The target is an ImmA/IrrE family metallo-endopeptidase from Pseudoflavonifractor, possibly just one domain of it. The site is a mostly helical surface bordered by strands and a loop.

Target sequence: MNKVSFSGICKKYGIRLHSFRAAEKYMKMVNLDPSKSSGYSVYQNNPIILYDDERPIEEIRFTVAHELGHILLGHLNYRQKDGVIPEWAEQEANTFASVLIANEILKQCGKGDFTK

The binder is a nanobody with three binding loops, CDR1 to CDR3. Each chain is numbered sequentially, without an antibody numbering scheme.

Starting sequence: QVQLVESGGGLVQAGGSLRLSCAASGSVDSILTTGWYRQAPGKERELVAAIISADGSLYYADSVKGRFTISRDNAKNTVYLQMNSLKPEDTAVYYCAAAILDDNRRYWGQGTQVTVSS

Predicted structure:
């Protein structure tokens, strides 16, 4: 959870993270195919991020940041009937993910400076 | 629901500066991210800079890094875009947009024209 959660932002806005495994029933009910993507973001009463927990941790980290970008930039109301988000929004989310990851790394590195 | 009002656009010579303002009203506590977008004639609207409400994290498009600065005055619910070293390629209508938690929609201002002459 903490390694991939961006927990400060998620806690403040009530954004829930669930692995594909944990969300299997929900994903089937809403026709989200776990084989088609490493992650999804959806909105019910609160935003939810879904991610493939079988991928390497660094890929999960990027996937969660990417999906968080969709939420933070308000992309979910552009989702089409087939669940596809427009390419311009995917590009925005990718770039925003890089910023979110960089900020999270800086927070972790700022805790201790033992080797300078 | 949020209303956004941009101001500060205008005509400026290359190398000059402008500061855009985006004043927000309404459900401002629900704003996730405020961003500046621009649309040049014949092009699609693109994200130029953004600030995340939760922690103040900043985004800049590569084309404006080092020249543009986004900032926020929480007391006035206003986000600014300081644009320095302006180029003719920066000519566009600039839009403020805010993503809202409650409905995950983006709300837009009316836009303000920035024209950079050579």

Nothing here was measured in a lab: structures and outcomes alike are computed. All swaps are in the binder, and each design is compared with the baseline, the best design so far.

What happens with S57D in CDR2 and L101F in CDR3? The design is predicted to bind far more weakly. The binder's Ser57 hydrogen-bonded to the target's Asn103; aspartate instead pairs with the target's Lys107, which loses its salt bridge to the binder's Asp55. Phenylalanine keeps leucine's contact with the target's Pro47 but loses Tyr13, perhaps through its rigid bulk.

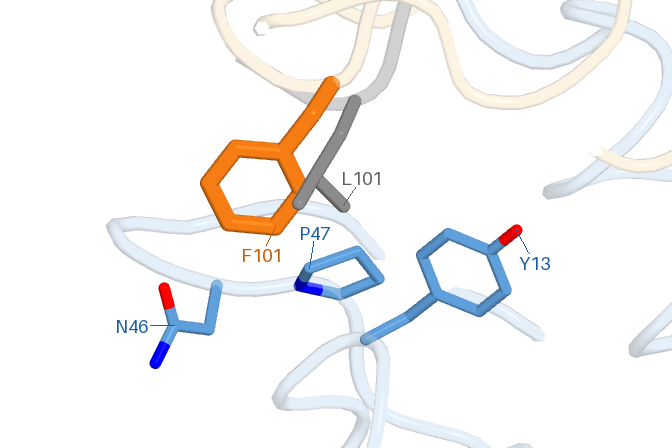
L101F beside the target's Tyr13 and Pro47, with the old side chain gray, the new one orange and target residues blue. The close-ups each come from a single predicted structure, whose polar contacts are dashed; the text follows the consensus of the predictions, so the two can differ.

How about S53I in CDR2 with D102F, D103W and R106W in CDR3? This comes out far behind in the prediction, with no reliable binding pose. The binder's Arg106 had paired with the target's Glu92 and lain against Leu73, Gly74 and Trp88. Three new aromatics may overcrowd one loop.

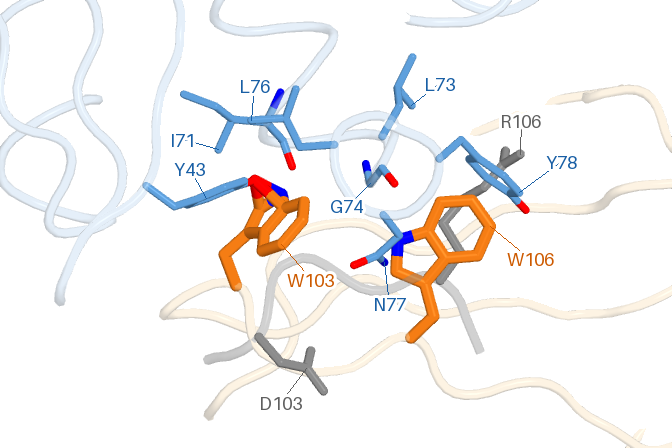
R106W and D103W near the target's Tyr43, Leu73 and Asn77.

Do A50S, D55S and Y59F in CDR2, with A99P in CDR3, help? The set is computed to be unfavorable. At position 50, polar serine only grazes the target's Phe96, where alanine sat snugly, and position 55 loses its salt bridge. Phenylalanine keeps tyrosine's contacts with the target's Thr95, Phe96 and Val99, while proline adds the target's Gly74.

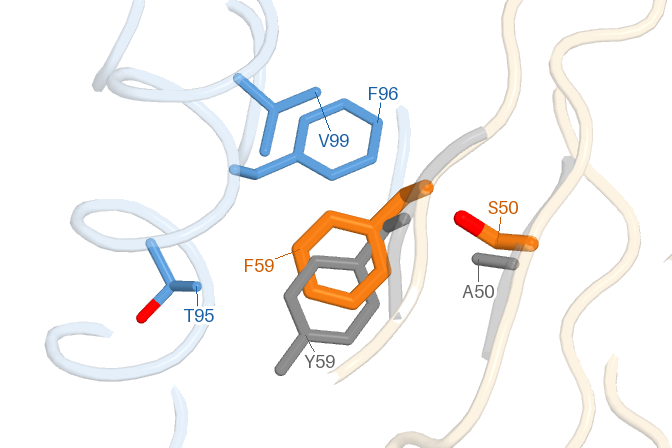
Y59F and A50S beside the target's Thr95, Phe96 and Val99.

What about lengthening two side chains, with A54M and N104Q? The model finds this design less likely to bind. Methionine reaches more of the target, including Ile9 and Lys12, but alanine's backbone hydrogen bond to the target's Tyr13 disappears. Asn104 in the binder bonded to the target's backbone at Ile71 and Leu76; glutamine, perhaps too long, keeps only the first.

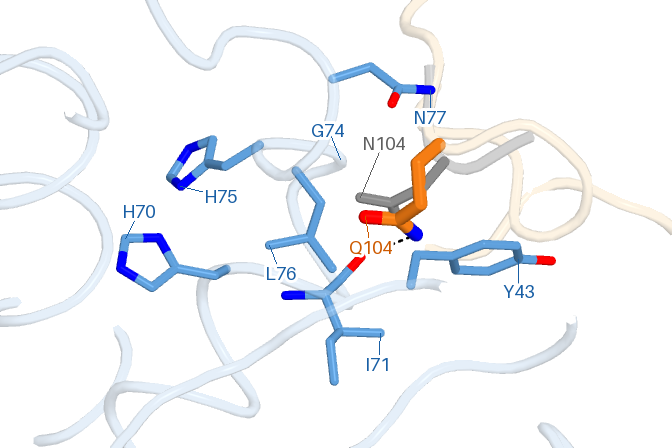
N104Q among the target's Tyr43, Ile71 and Leu76.

Where does L32M in CDR1, with A99P, L101V and R106K in CDR3, lead? It comes out ahead in the prediction and becomes the baseline. Methionine retains leucine's hydrophobic contacts with the target's Tyr13, Ile71 and Leu72, and valine still meets Tyr13 and Pro47. Proline adds the target's Gly74, and lysine trades arginine's salt bridge for a hydrogen bond to the target's Leu73 backbone. No swap can be credited alone.

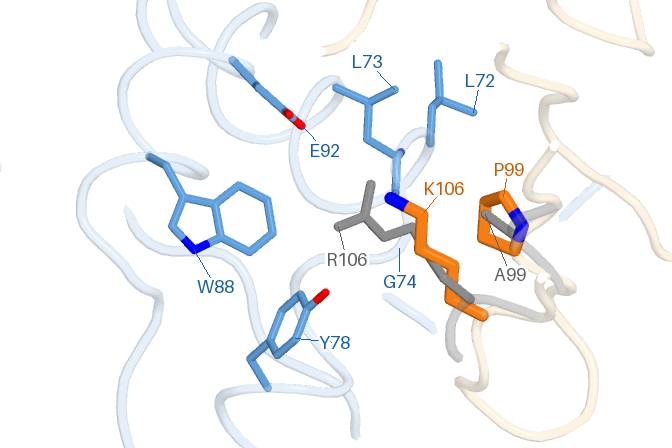
R106K and A99P near the target's Leu73, Gly74 and Glu92.

What do P99V and D103F do in CDR3? Predicted binding is essentially unchanged, so the baseline stays. Valine adds the target's Leu72, and phenylalanine rests on and backbone-bonds to the target's Tyr43, which aspartate hardly reached. Binder positions 101 and 102 lose their bonds to that tyrosine, possibly cancelling the gain.

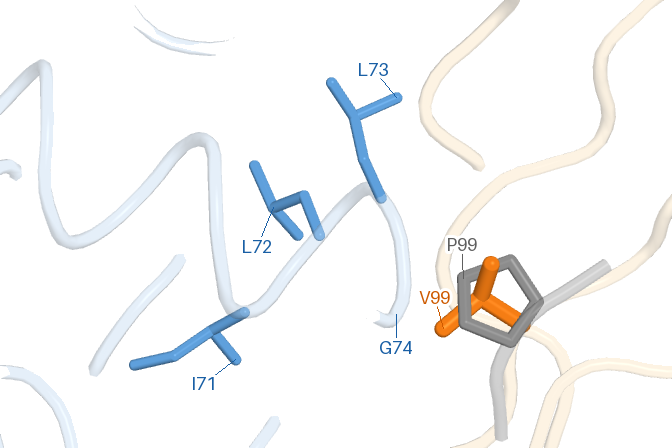
P99V beside the target's Leu72, Leu73 and Gly74.

And I31M and T33I in CDR1, with D103Y and N104S? The design is far less likely to bind, by the model, which finds no convincing pose. Isoleucine lacks the hydroxyl that bonded the binder's Thr33 to the target's Leu72 backbone. Serine may be too short for asparagine's bond to the target's Gln80.

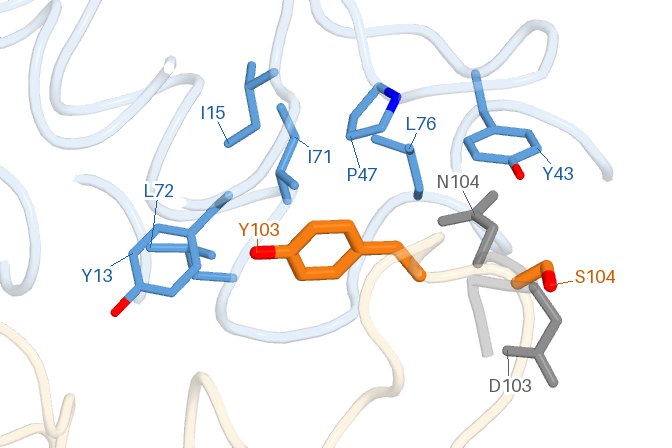
N104S and D103Y near the target's Tyr43, Ile71 and Leu76.

How do S57H and N104T fare? The pair is computed to be strongly unfavorable. Histidine touches the target's Asn103 without serine's hydrogen bond. Threonine still bonds to the target's Gln80 but drops the backbone bond to Asn77, and the binder's Val101 loses hold of the target's Tyr43 and Pro47.

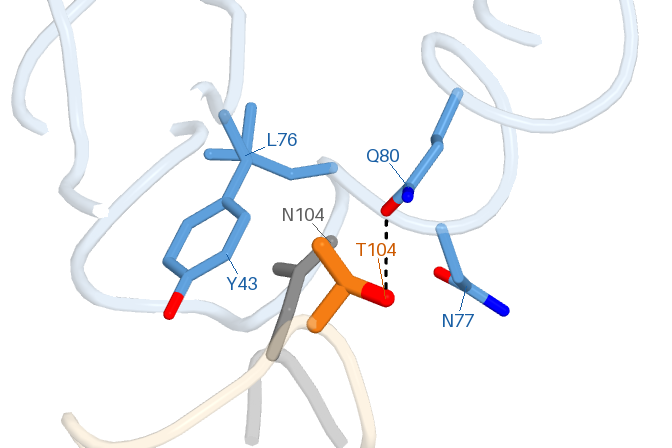
N104T with the target's Tyr43, Leu76, Asn77 and Gln80.

What of S57T and L58K, neighbors in CDR2? This design is predicted to bind more tightly, and both swaps carry forward. Threonine preserves the hydrogen bond to the target's Asn103 and adds packing there, plausibly through its methyl group. Lysine, like leucine, only brushes the target. The binder's Asp55 also regains the target's Lys107.

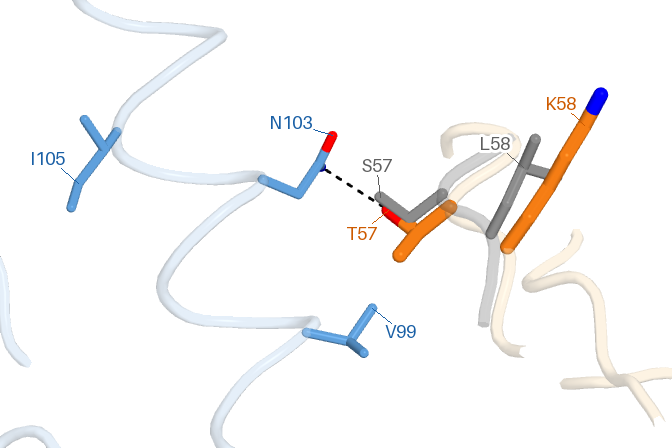
S57T and L58K near the target's Val99 and Asn103.

Is there anything to gain from I31E, D55T, K58R and Y59T? The result is expected to be a much weaker binder, without a dependable pose. Threonine can neither supply the charge that position 55 offered the target's Lys107 nor match tyrosine's broad ring against the target's Thr95 and Phe96. Either loss could contribute.

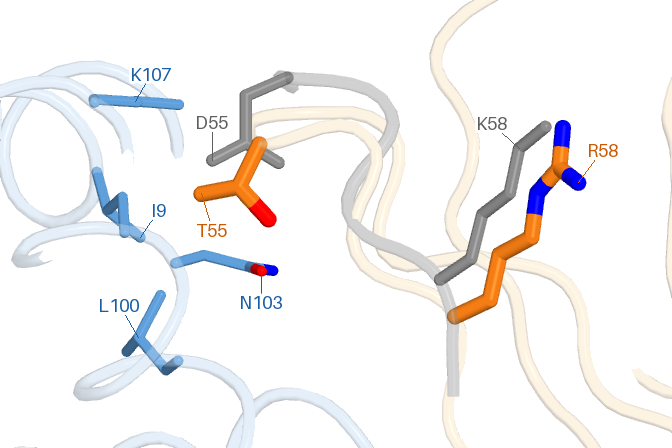
D55T and K58R near the target's Ile9, Asn103 and Lys107.

What if M32L and V101L restore two starting leucines? The design falls behind in the prediction. Both positions keep the same target partners, and only the binder's Ala54 loses a contact, with the target's Lys12, so contacts explain little. At least one of methionine and valine seems to fit better than leucine.

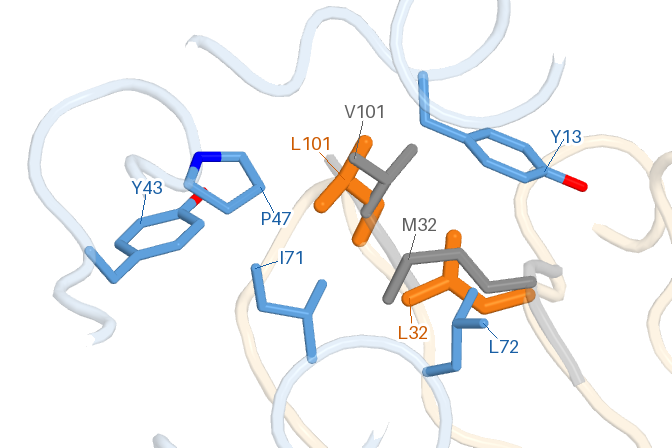
M32L and V101L among the target's Tyr13, Pro47, Ile71 and Leu72.

What follows from Y59P and D102V? Binding is predicted to be much weaker. Proline reaches only the target's Val99, abandoning tyrosine's contacts with Thr95 and Phe96, and it may distort the binder's backbone. At position 102, the backbone bond to the target's Tyr43 is gone.

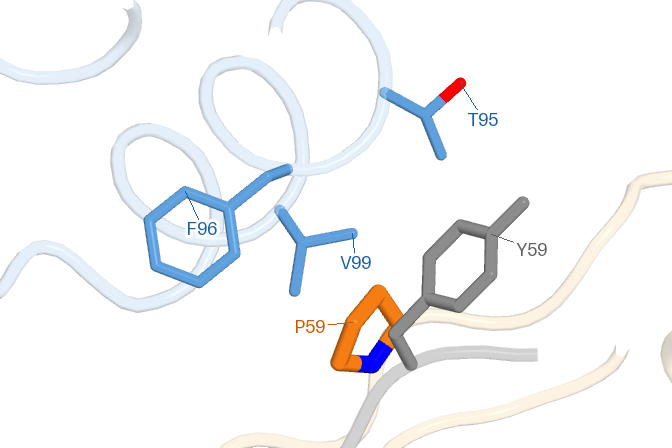
Y59P beside the target's Thr95, Phe96 and Val99.

How does D55F combine with N104G? The design lands far behind in the prediction. Phenylalanine touches the target's Val4, Ile9 and Lys12 but gives up aspartate's polar links to Asn103 and Lys107. Glycine, having no side chain, forfeits asparagine's bond to the target's Gln80.

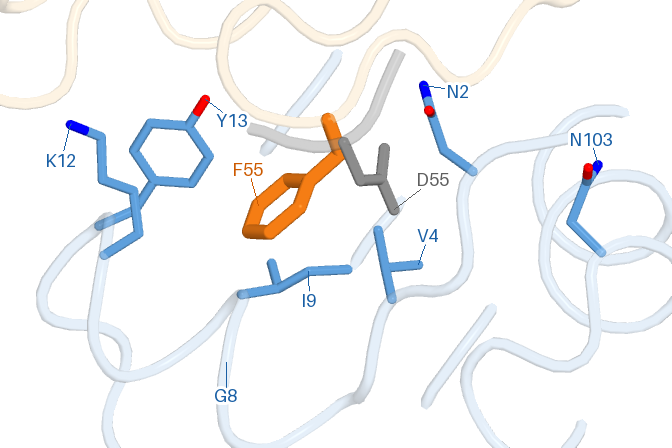
D55F near the target's Val4, Ile9 and Lys12.

What about I52E in CDR2 with V101L? The model rates this less likely to bind and places the nanobody differently. Isoleucine lay against the target's Leu72 and Phe96, whereas glutamate bonds to its His18 and Ser19. Position 101 moves from the target's Tyr13 and Pro47 to around Phe6 and Ile60. A charge probably suits the original hydrophobic patch poorly.

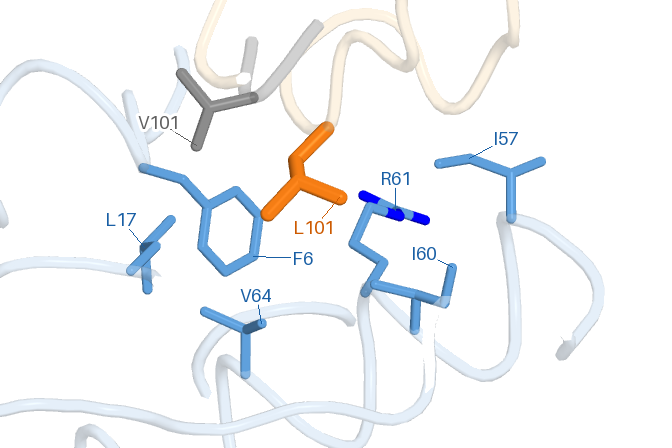
V101L near the target's Phe6, Ile60 and Val64, with the baseline overlaid on this design's pose.

Does CDR1 accept I31T and T33D? They are computed to be highly unfavorable, and no trustworthy pose emerges. These positions had hydrogen-bonded to the target's Tyr13 and the Leu72 backbone, respectively. Unlike threonine, a charged aspartate cannot donate a bond to a backbone carbonyl, which may be part of the cost.

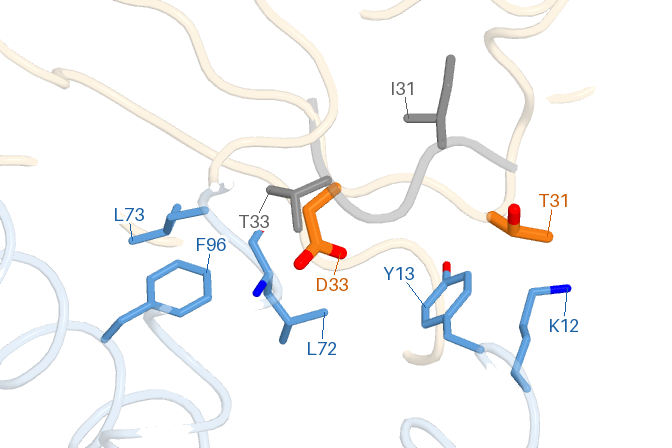
T33D and I31T laid onto the baseline's pose, near the target's Tyr13, Leu72 and Phe96.

What becomes of CDR3 with N104D and R105I? This is expected to be a far weaker binder. Asparagine had met the target's Tyr43 and Gln80, while arginine skimmed Asn77. The pose shifts and neither replacement holds a lasting contact, perhaps because aspartate lacks asparagine's hydrogen-donating amide.

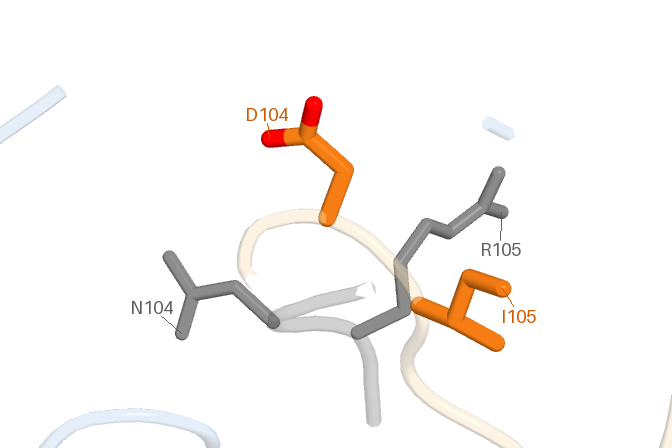
N104D and R105I, with the baseline overlaid on this design's pose and no target residue drawn.

How do M32Y and S53V turn out? The design is much less likely to bind, by the model. Tyrosine keeps methionine's contacts with the target's Tyr13, Ile71 and Leu72, even adding a backbone bond, and position 53 remains marginal. The contacts do not account for the drop.

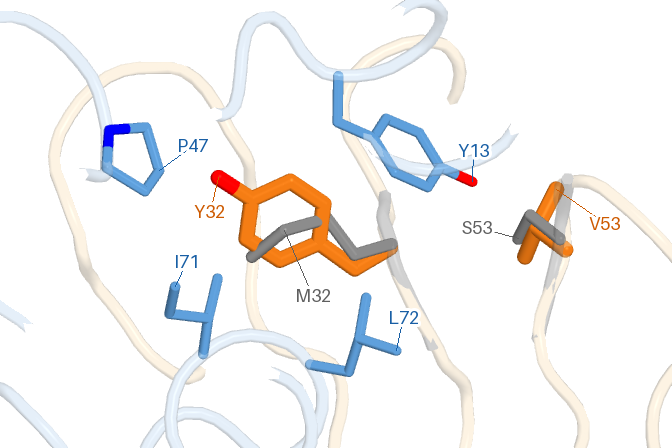
M32Y and S53V near the target's Tyr13, Ile71 and Leu72.

What happens with P99A and D103R in CDR3? The design is expected to be a stronger binder and becomes the baseline. Alanine keeps the target's Leu73 but releases Gly74. Arginine lies against the target's Tyr43, which aspartate scarcely met, and backbone-bonds to Tyr43 and Asn77, while positions 101 and 102 lose their Tyr43 bonds. The binder's Asn104 gains bonds to the target's Ile71 and His75 backbone, suggesting the two swaps together reseat the loop.

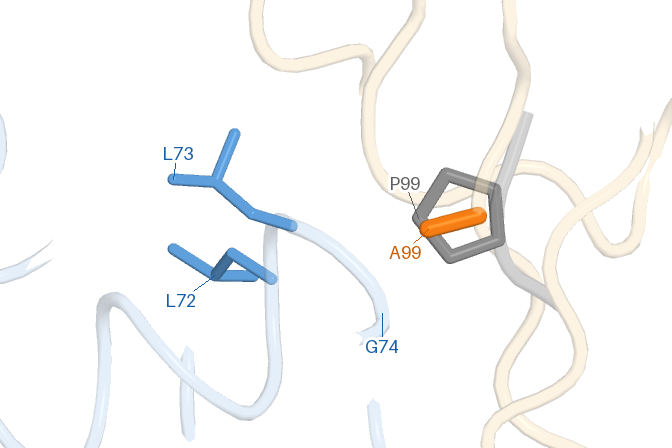
P99A beside the target's Leu72, Leu73 and Gly74.

That design is the best overall, far ahead of the start in the prediction and with a confidently modelled interface. It carries L32M, S57T, L58K, L101V, D103R and R106K.

Final sequence: QVQLVESGGGLVQAGGSLRLSCAASGSVDSIMTTGWYRQAPGKERELVAAIISADGTKYYADSVKGRFTISRDNAKNTVYLQMNSLKPEDTAVYYCAAAIVDRNRKYWGQGTQVTVSS

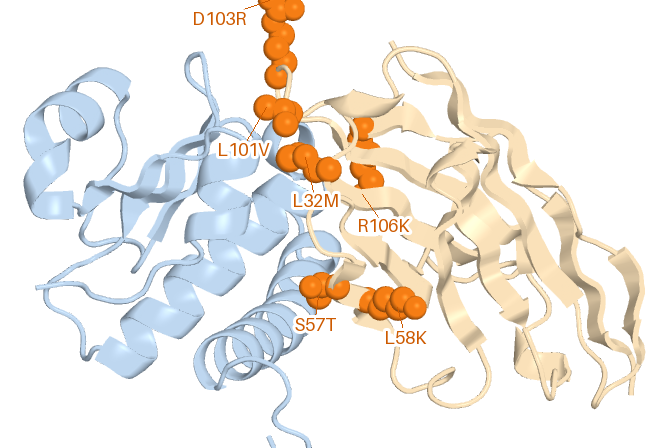
The final complex, with the target pale blue, the binder pale orange and side chains that differ from the start as orange spheres.

What, then, does this target want? Although swaps always came in groups, the predictions favor moderately sized hydrophobic residues, the binder's Met32 and Val101, around the target's Tyr13. They also favor covering the target's Phe96 with the binder's Ala50, Ile52 and an aromatic ring at 59.

Polar contacts matter alongside these. The binder's Thr33, Asn104 and Lys106 bond to the target's backbone from Ile71 to Leu76, and every design replacing Asn104 fell behind in the prediction. A small hydroxyl side chain at binder position 57 suits the target's Asn103, aspartate at 55 complements its Lys107, and arginine at 103 fits against its Tyr43. The predictions argue against negative charges at binder positions 33 and 52, aromatic bulk at 32 and 101, and removing the ring at 59.